Side-chain swaps in a nanobody directed at a DUF1659 protein

The surface covered by this nanobody was a largely hydrophobic helical face, together with an adjoining loop and strand residues, on the DUF1659 domain-containing protein from Heliobacteriaceae. All structures were computed, and all binding effects were predicted from them rather than measured.

Target sequence: MAVSKSPISASLRLIAQTGTNAKGEPLFQNRDFKGLKPSATDDNVYAAAEALSGLMSIPVSRIARVDTNQLIEA

Starting nanobody: QLQLVETGGGLVKPGGSLRLSCVVSGFTYSNHFDAWVRQAPGKELEWVSSIFPSIGLTYYEDSVKGRFTISTDNAKNTLYLQMSSLKPEDTAVYYCARQGLGITASAPRYGHWGQGTQVTVSS

Modelled complex:
Amino acid sequence: MAVSKSPISASLRLIAQTGTNAKGEPLFQNRDFKGLKPSATDDNVYAAAEALSGLMSIPVSRIARVDTNQLIEA
Amino acid sequence: QLQLVETGGGLVKPGGSLRLSCVVSGFTYSNHFDAWVRQAPGKELEWVSSIFPSIGLTYYEDSVKGRFTISTDNAKNTLYLQMSSLKPEDTAVYYCARQGLGITASAPRYGHWGQGTQVTVSS
């Protein structure tokens, strides 16, 4: 039995620190940008994320992408 | 050199529509994004929308989402902003911009603005 994955969607996730809790641990907020091409390279996604963070004045802590895939049986 | 020229502004009644155009000429980036920004009288510049062709993303500021559509025509090297359901709050000078992405330390990163086109939404 062979199972493969088929892309459904992708999103860019910007993760910004919004403060600290009472223990001094950082608190984070996600900002997601839907409609990312699943075939987009990580280099291009990262470059766009940096540009977006600058345009929006978001103090980005981490850049991530979220990919959703269908699993199908061949 | 990179040049951007905005057109399509004007006076329109609330609820009306306009399509802004931005013709881009000169320097060509290997990877870039395009943006529309606006400045209302006495206000700071506000990012309205952007398009990232290499990754397929478009972005809209929350106040314009569902009313404005950014697009491009690569054959004409032209960026568009289709504006509908216009409100008095959309009154501003609108600028287009193009900026390079993924540039190495040895390659300059360019931000460039046109001269702007006035959009006035008024009864």

Numbering is sequential along each chain, not by an antibody scheme. Initially, CDR2 residues Ile55 and Leu57 lay around target Leu36, while binder Phe33, Trp47, Phe52, Tyr59 and Leu101 lined the helix. Each step began from the best design so far, called the parent sequence.

In step 1, the predicted affinity of the Ile55Val/Gly102Val/Arg109Glu variant came out about even with the starting design. The shorter valine at 55 lost target Ala48 but kept Leu36, Ala40, Asn44, Val45 and a backbone hydrogen bond with Lys37. Neither new CDR3 residue made steady contact. The swaps were not kept.

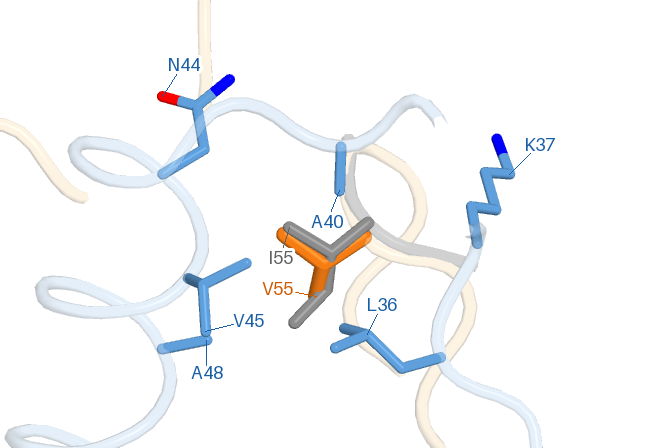
Ile55Val beside target Leu36, Val45 and Ala48, with the old side chain gray, the new one orange and target residues blue. Each close-up shows one of several predicted models, with close polar atoms joined by dashes; the text counts only contacts that most of the models share.

Introduced in step 2, Ile55Val/Thr104Gly/Ala107Pro boosted predicted binding. Val55 again gave up target Ala48, and binder Phe52 gained target Ala51, as it had in step 1. Positions 104 and 107 made no steady contact, so the contacts did not explain the gain; glycine and proline may have altered the shape of CDR3. This variant became the parent sequence.

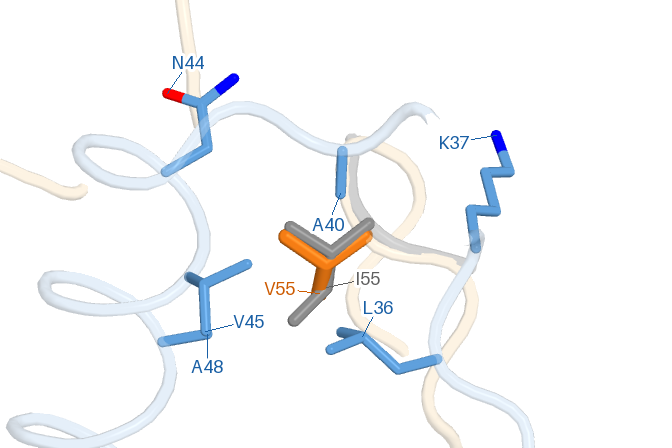
Ile55Val among target Leu36, Ala40, Asn44 and Ala48.

With Val55Leu/Gly56Asn/Leu57His in step 3, the nanobody was predicted to be a far looser partner. No reliable bound arrangement emerged. Leu57 had rested against target Leu12, Phe33 and Leu36, a nonpolar patch probably ill suited to histidine, although added bulk at 55 and 56 could also have contributed. The parent sequence stood.

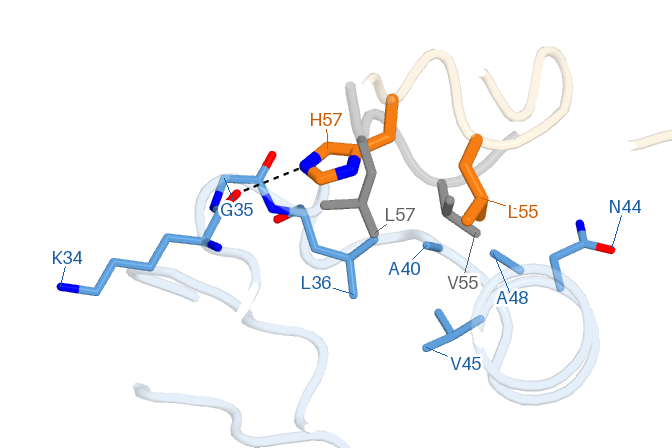
Val55Leu and Leu57His near target Gly35, Leu36 and Val45.

In step 4, the computed affinity of Leu57Ile/Tyr59Phe fell behind that of the parent sequence, which was retained. Ile57 touched the same residues as leucine, while Phe59 kept target Leu52, lost Met56 and gained target Phe33 and Leu55. The new contacts may not have compensated for altered branching at 57 or the missing hydroxyl at 59.

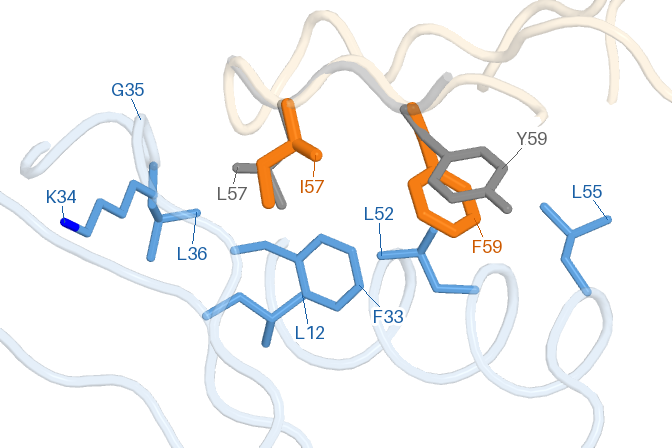
Leu57Ile and Tyr59Phe with target Leu12, Phe33, Leu52 and Leu55.

Placed in the parent sequence in step 5, Phe52Tyr/Pro53Tyr/Leu57Tyr severely impaired modelled binding and was discarded. The complex could not be placed with confidence. Phe52 had covered target Ala48, Ala51 and Leu52, and the Pro53 backbone had hydrogen-bonded to target Lys37. Three tyrosines plausibly crowded this close-fitting region or distorted CDR2.

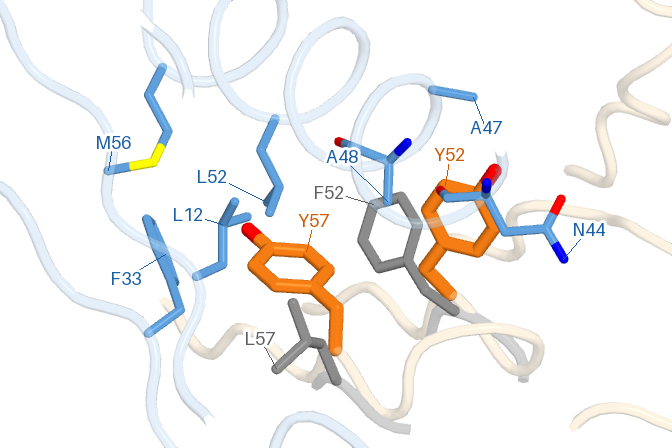
Leu57Tyr and Phe52Tyr, overlaid on the parent pose, near target Leu12, Phe33, Ala48 and Leu52.

Engineering in Phe33His/Ser54Tyr/Val55Asp at step 6 gave a much weaker predicted partner, with no dependable pose, and the swaps were dropped. Binder Phe33, in CDR1, had touched target Ala51 and Leu55. One likely cost was aspartate at 55, which would bury a charge beside target Leu36 and Val45, but its effect was not isolated.

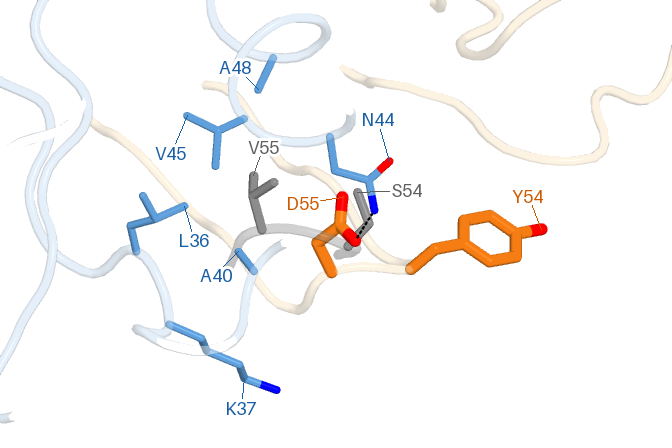
Val55Asp and Ser54Tyr beside target Leu36, Lys37 and Asn44.

In step 7, Ser50Arg/Gly56Ile/Leu57Gln came out far behind in predicted affinity and was set aside. Its binding mode was uncertain. Ser50 had only grazed target Leu55, and Gly56 target Gly35 and Lys37, so there may have been little room for large replacements. Glutamine also brought a polar amide to a hydrophobic position.

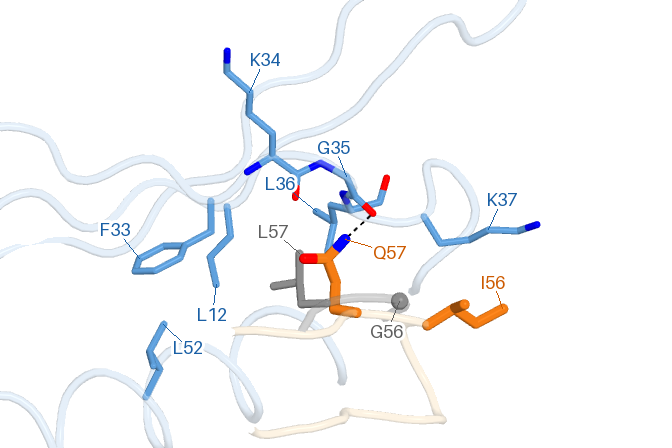
Leu57Gln and Gly56Ile with target Phe33, Gly35, Leu36 and Lys37.

The Ser54Ala/Val55Ile swaps of step 8 weakened computed binding and were not carried forward. Ala54 still lay against target Asn44, and Ile55 regained target Ala48. Contacts alone did not account for the decline, though loss of the serine hydroxyl beside a polar target residue may have mattered.

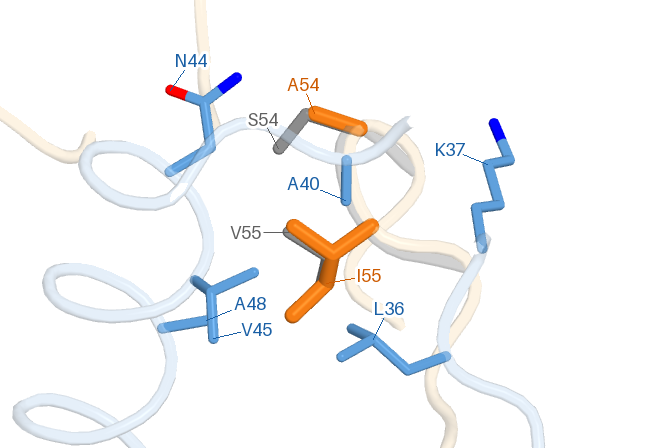
Val55Ile and Ser54Ala near target Lys37, Asn44 and Ala48.

Carrying Phe33Met/Leu57Tyr in step 9, the nanobody was expected to hold the target far more loosely, and the parent sequence stayed. No trustworthy complex was obtained. Leu57Tyr had also featured in step 5, suggesting that a phenol ring fitted poorly against target Leu12, Phe33 and Leu36, although it was never tested alone.

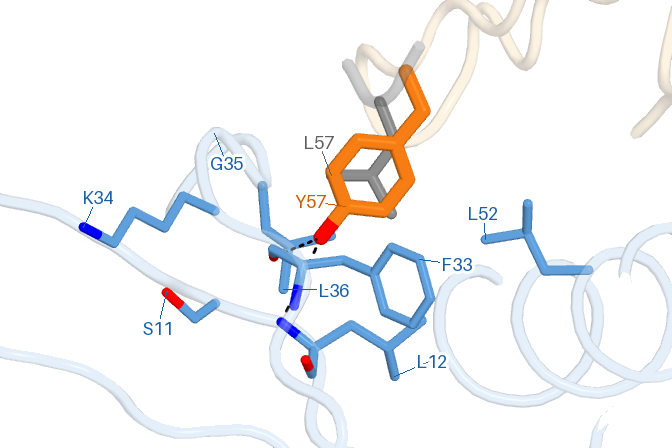
Leu57Tyr beside target Leu12, Phe33 and Leu36.

In step 10, the modelled affinity of Ser54His/Val55Gln/Leu57Glu trailed the parent sequence by a wide margin. The variant had no well-defined placement and was dropped. An amide and a carboxylate replaced the aliphatic side chains flanking target Leu36, and stripping water from such groups would probably be costly.

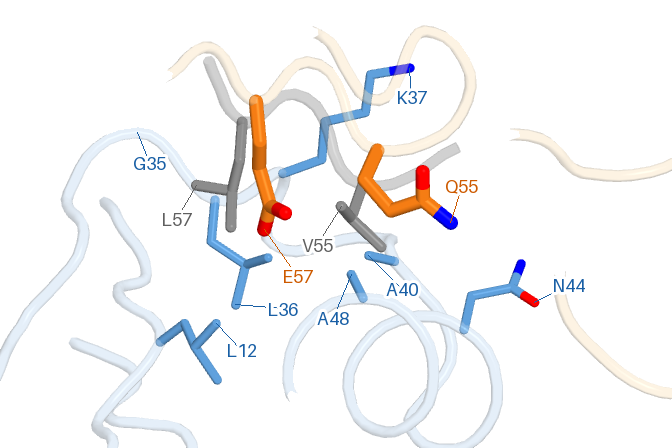
Val55Gln and Leu57Glu, overlaid on the parent pose, near target Leu12, Leu36 and Ala40.

Introduced in step 13's predecessor but one, step 11, Asn31Pro/Val55Thr/Tyr59Phe impaired predicted binding and was not kept. Proline removed the hydrogen bond from binder Asn31 to target Asn44. Thr55, similar to valine in shape, preserved its contacts, while Phe59 again exchanged target Met56 for Phe33. Any of the three could have contributed.

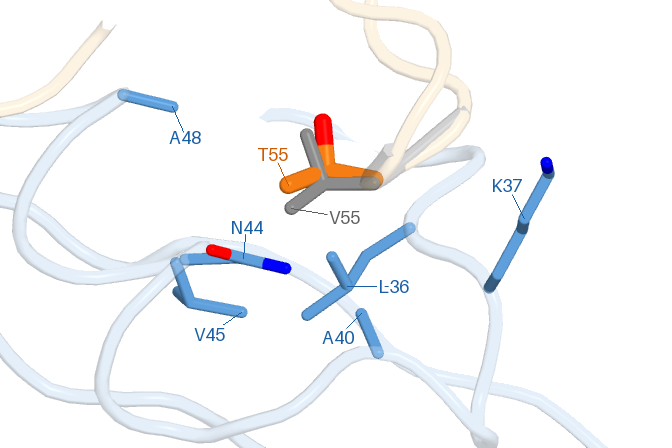
Val55Thr among target Leu36, Ala40, Asn44 and Val45.

With Val55Trp/Leu57Gln in step 12, the nanobody became a far poorer partner in the prediction, leaving the parent sequence in place. No credible pose was found. Tryptophan was probably too large for the recess around target Leu36, Ala40 and Val45, and glutamine again made position 57 polar.

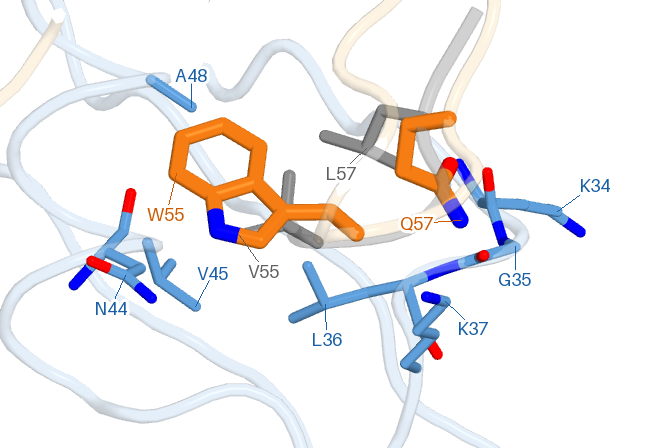
Val55Trp and Leu57Gln, overlaid on the parent pose, near target Leu36, Val45 and Ala48.

In step 13, the predicted affinity of Ser54Asn/Pro108Asp came out ahead, and both swaps were carried forward. Serine had pressed against target Asn44, whereas asparagine lightly brushed Lys37, Ala40 and Asn44. An amide may suit this polar rim, but no new hydrogen bond appeared and Asp108 made no steady contact, so the cause remained unclear.

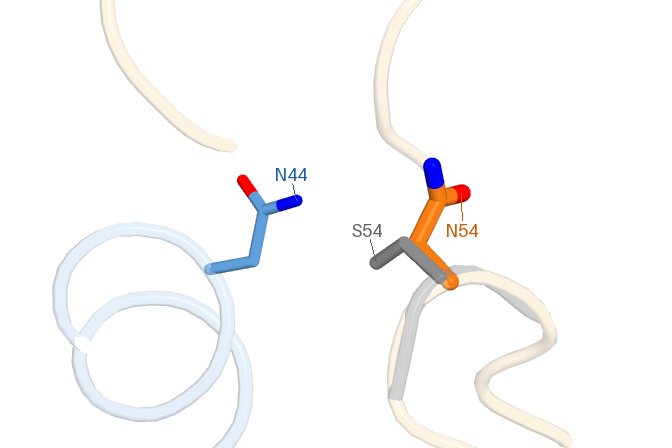
Ser54Asn beside target Asn44.

Swapped into the new parent sequence in step 14, His32Tyr/Phe33Ala/Ser106Arg left computed binding about the same and was not adopted. Ala33 lost the ring's contacts with target Ala51 and Leu55, and positions 32 and 106 stayed off the target. Binder Tyr59 reached target Leu55 and binder Asn31 engaged target Asn44 more closely, perhaps offsetting the loss.

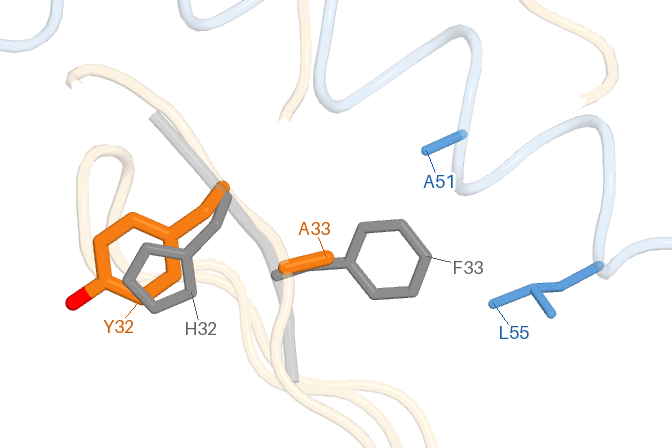
Phe33Ala and His32Tyr with target Ala51 and Leu55.

Building in Asn31His/Ser50Asn/Val55Ser at step 15 yielded a much looser predicted partner, which was discarded. Its position on the target was unresolved. Serine would leave the nonpolar recess beside target Leu36 underfilled, and histidine might not reproduce the hydrogen bond from Asn31 to target Asn44.

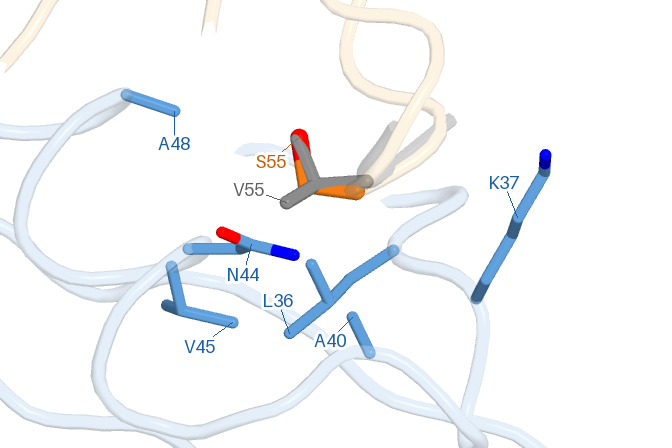
Val55Ser near target Leu36, Ala40 and Val45.

In step 16, Gln99Leu/Gly102Val/Ser106Arg surpassed the parent sequence in modelled affinity and replaced it. Gly102 had skimmed target Ala47, whereas Val102 skimmed Glu50; residues 99 and 106 made no lasting contact. The unchanged binder Ile103, however, now settled against target Asp43, Tyr46 and Ala47, suggesting that the swaps together repositioned CDR3 along the helix.

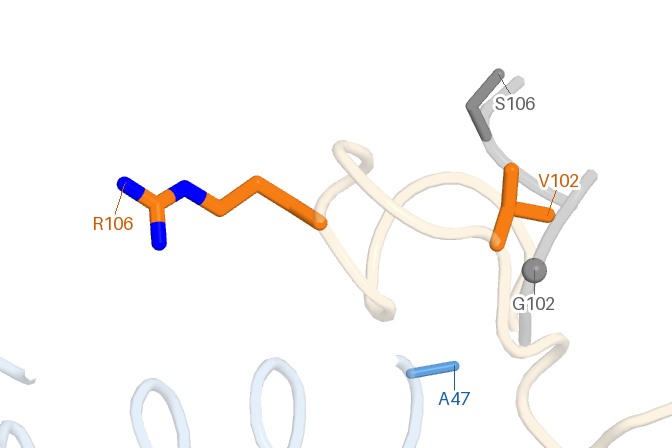
Gly102Val and Ser106Arg with target Ala47.

Added in step 17, Ser30Asp/Asp108Glu did not appreciably alter predicted binding and was not retained. Neither position touched the target consistently before or after, in keeping with a place outside the interface.

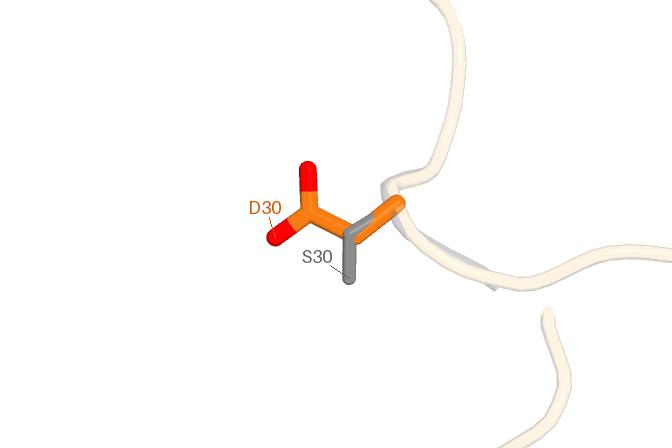
Ser30Asp, with no target residue close enough to be drawn.

The best design was that of step 16, carrying Ser54Asn/Ile55Val/Gln99Leu/Gly102Val/Thr104Gly/Ser106Arg/Ala107Pro/Pro108Asp. It was predicted to bind far better than the start, with moderate confidence in its interface. In this model, the Gly104 backbone hydrogen-bonded to target Glu50 and Pro107 rested on target Ala51, while framework Lys65 lay near target Arg31, a possible repulsion.

Final nanobody: QLQLVETGGGLVKPGGSLRLSCVVSGFTYSNHFDAWVRQAPGKELEWVSSIFPNVGLTYYEDSVKGRFTISTDNAKNTLYLQMSSLKPEDTAVYYCARLGLVIGARPDRYGHWGQGTQVTVSS

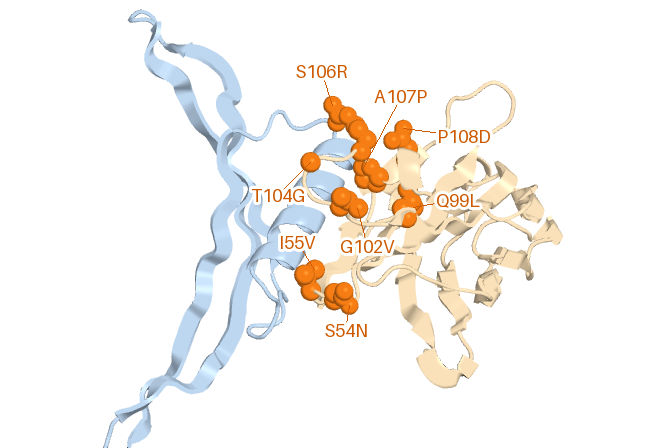
The final complex, with the target pale blue, the binder pale orange and side chains that differ from the start as orange spheres.

Overall, the predictions favored compact aliphatic side chains around target Leu36: valine at binder position 55 (isoleucine was also accommodated) and leucine at 57, with backbone hydrogen bonds from 53 and 55 to target Lys37. They favored keeping binder Trp47, Phe52 and Tyr59 on the nonpolar helix face, Asn31 and a small polar residue at 54 near target Asn44, and a CDR3 that laid Ile103 against the helix. Binder Phe33 appeared more dispensable. Judging from combined swaps, the changes to avoid were charged, strongly polar or bulky residues at 55 and 57, larger replacements for Gly56, and possibly removal of the Tyr59 hydroxyl.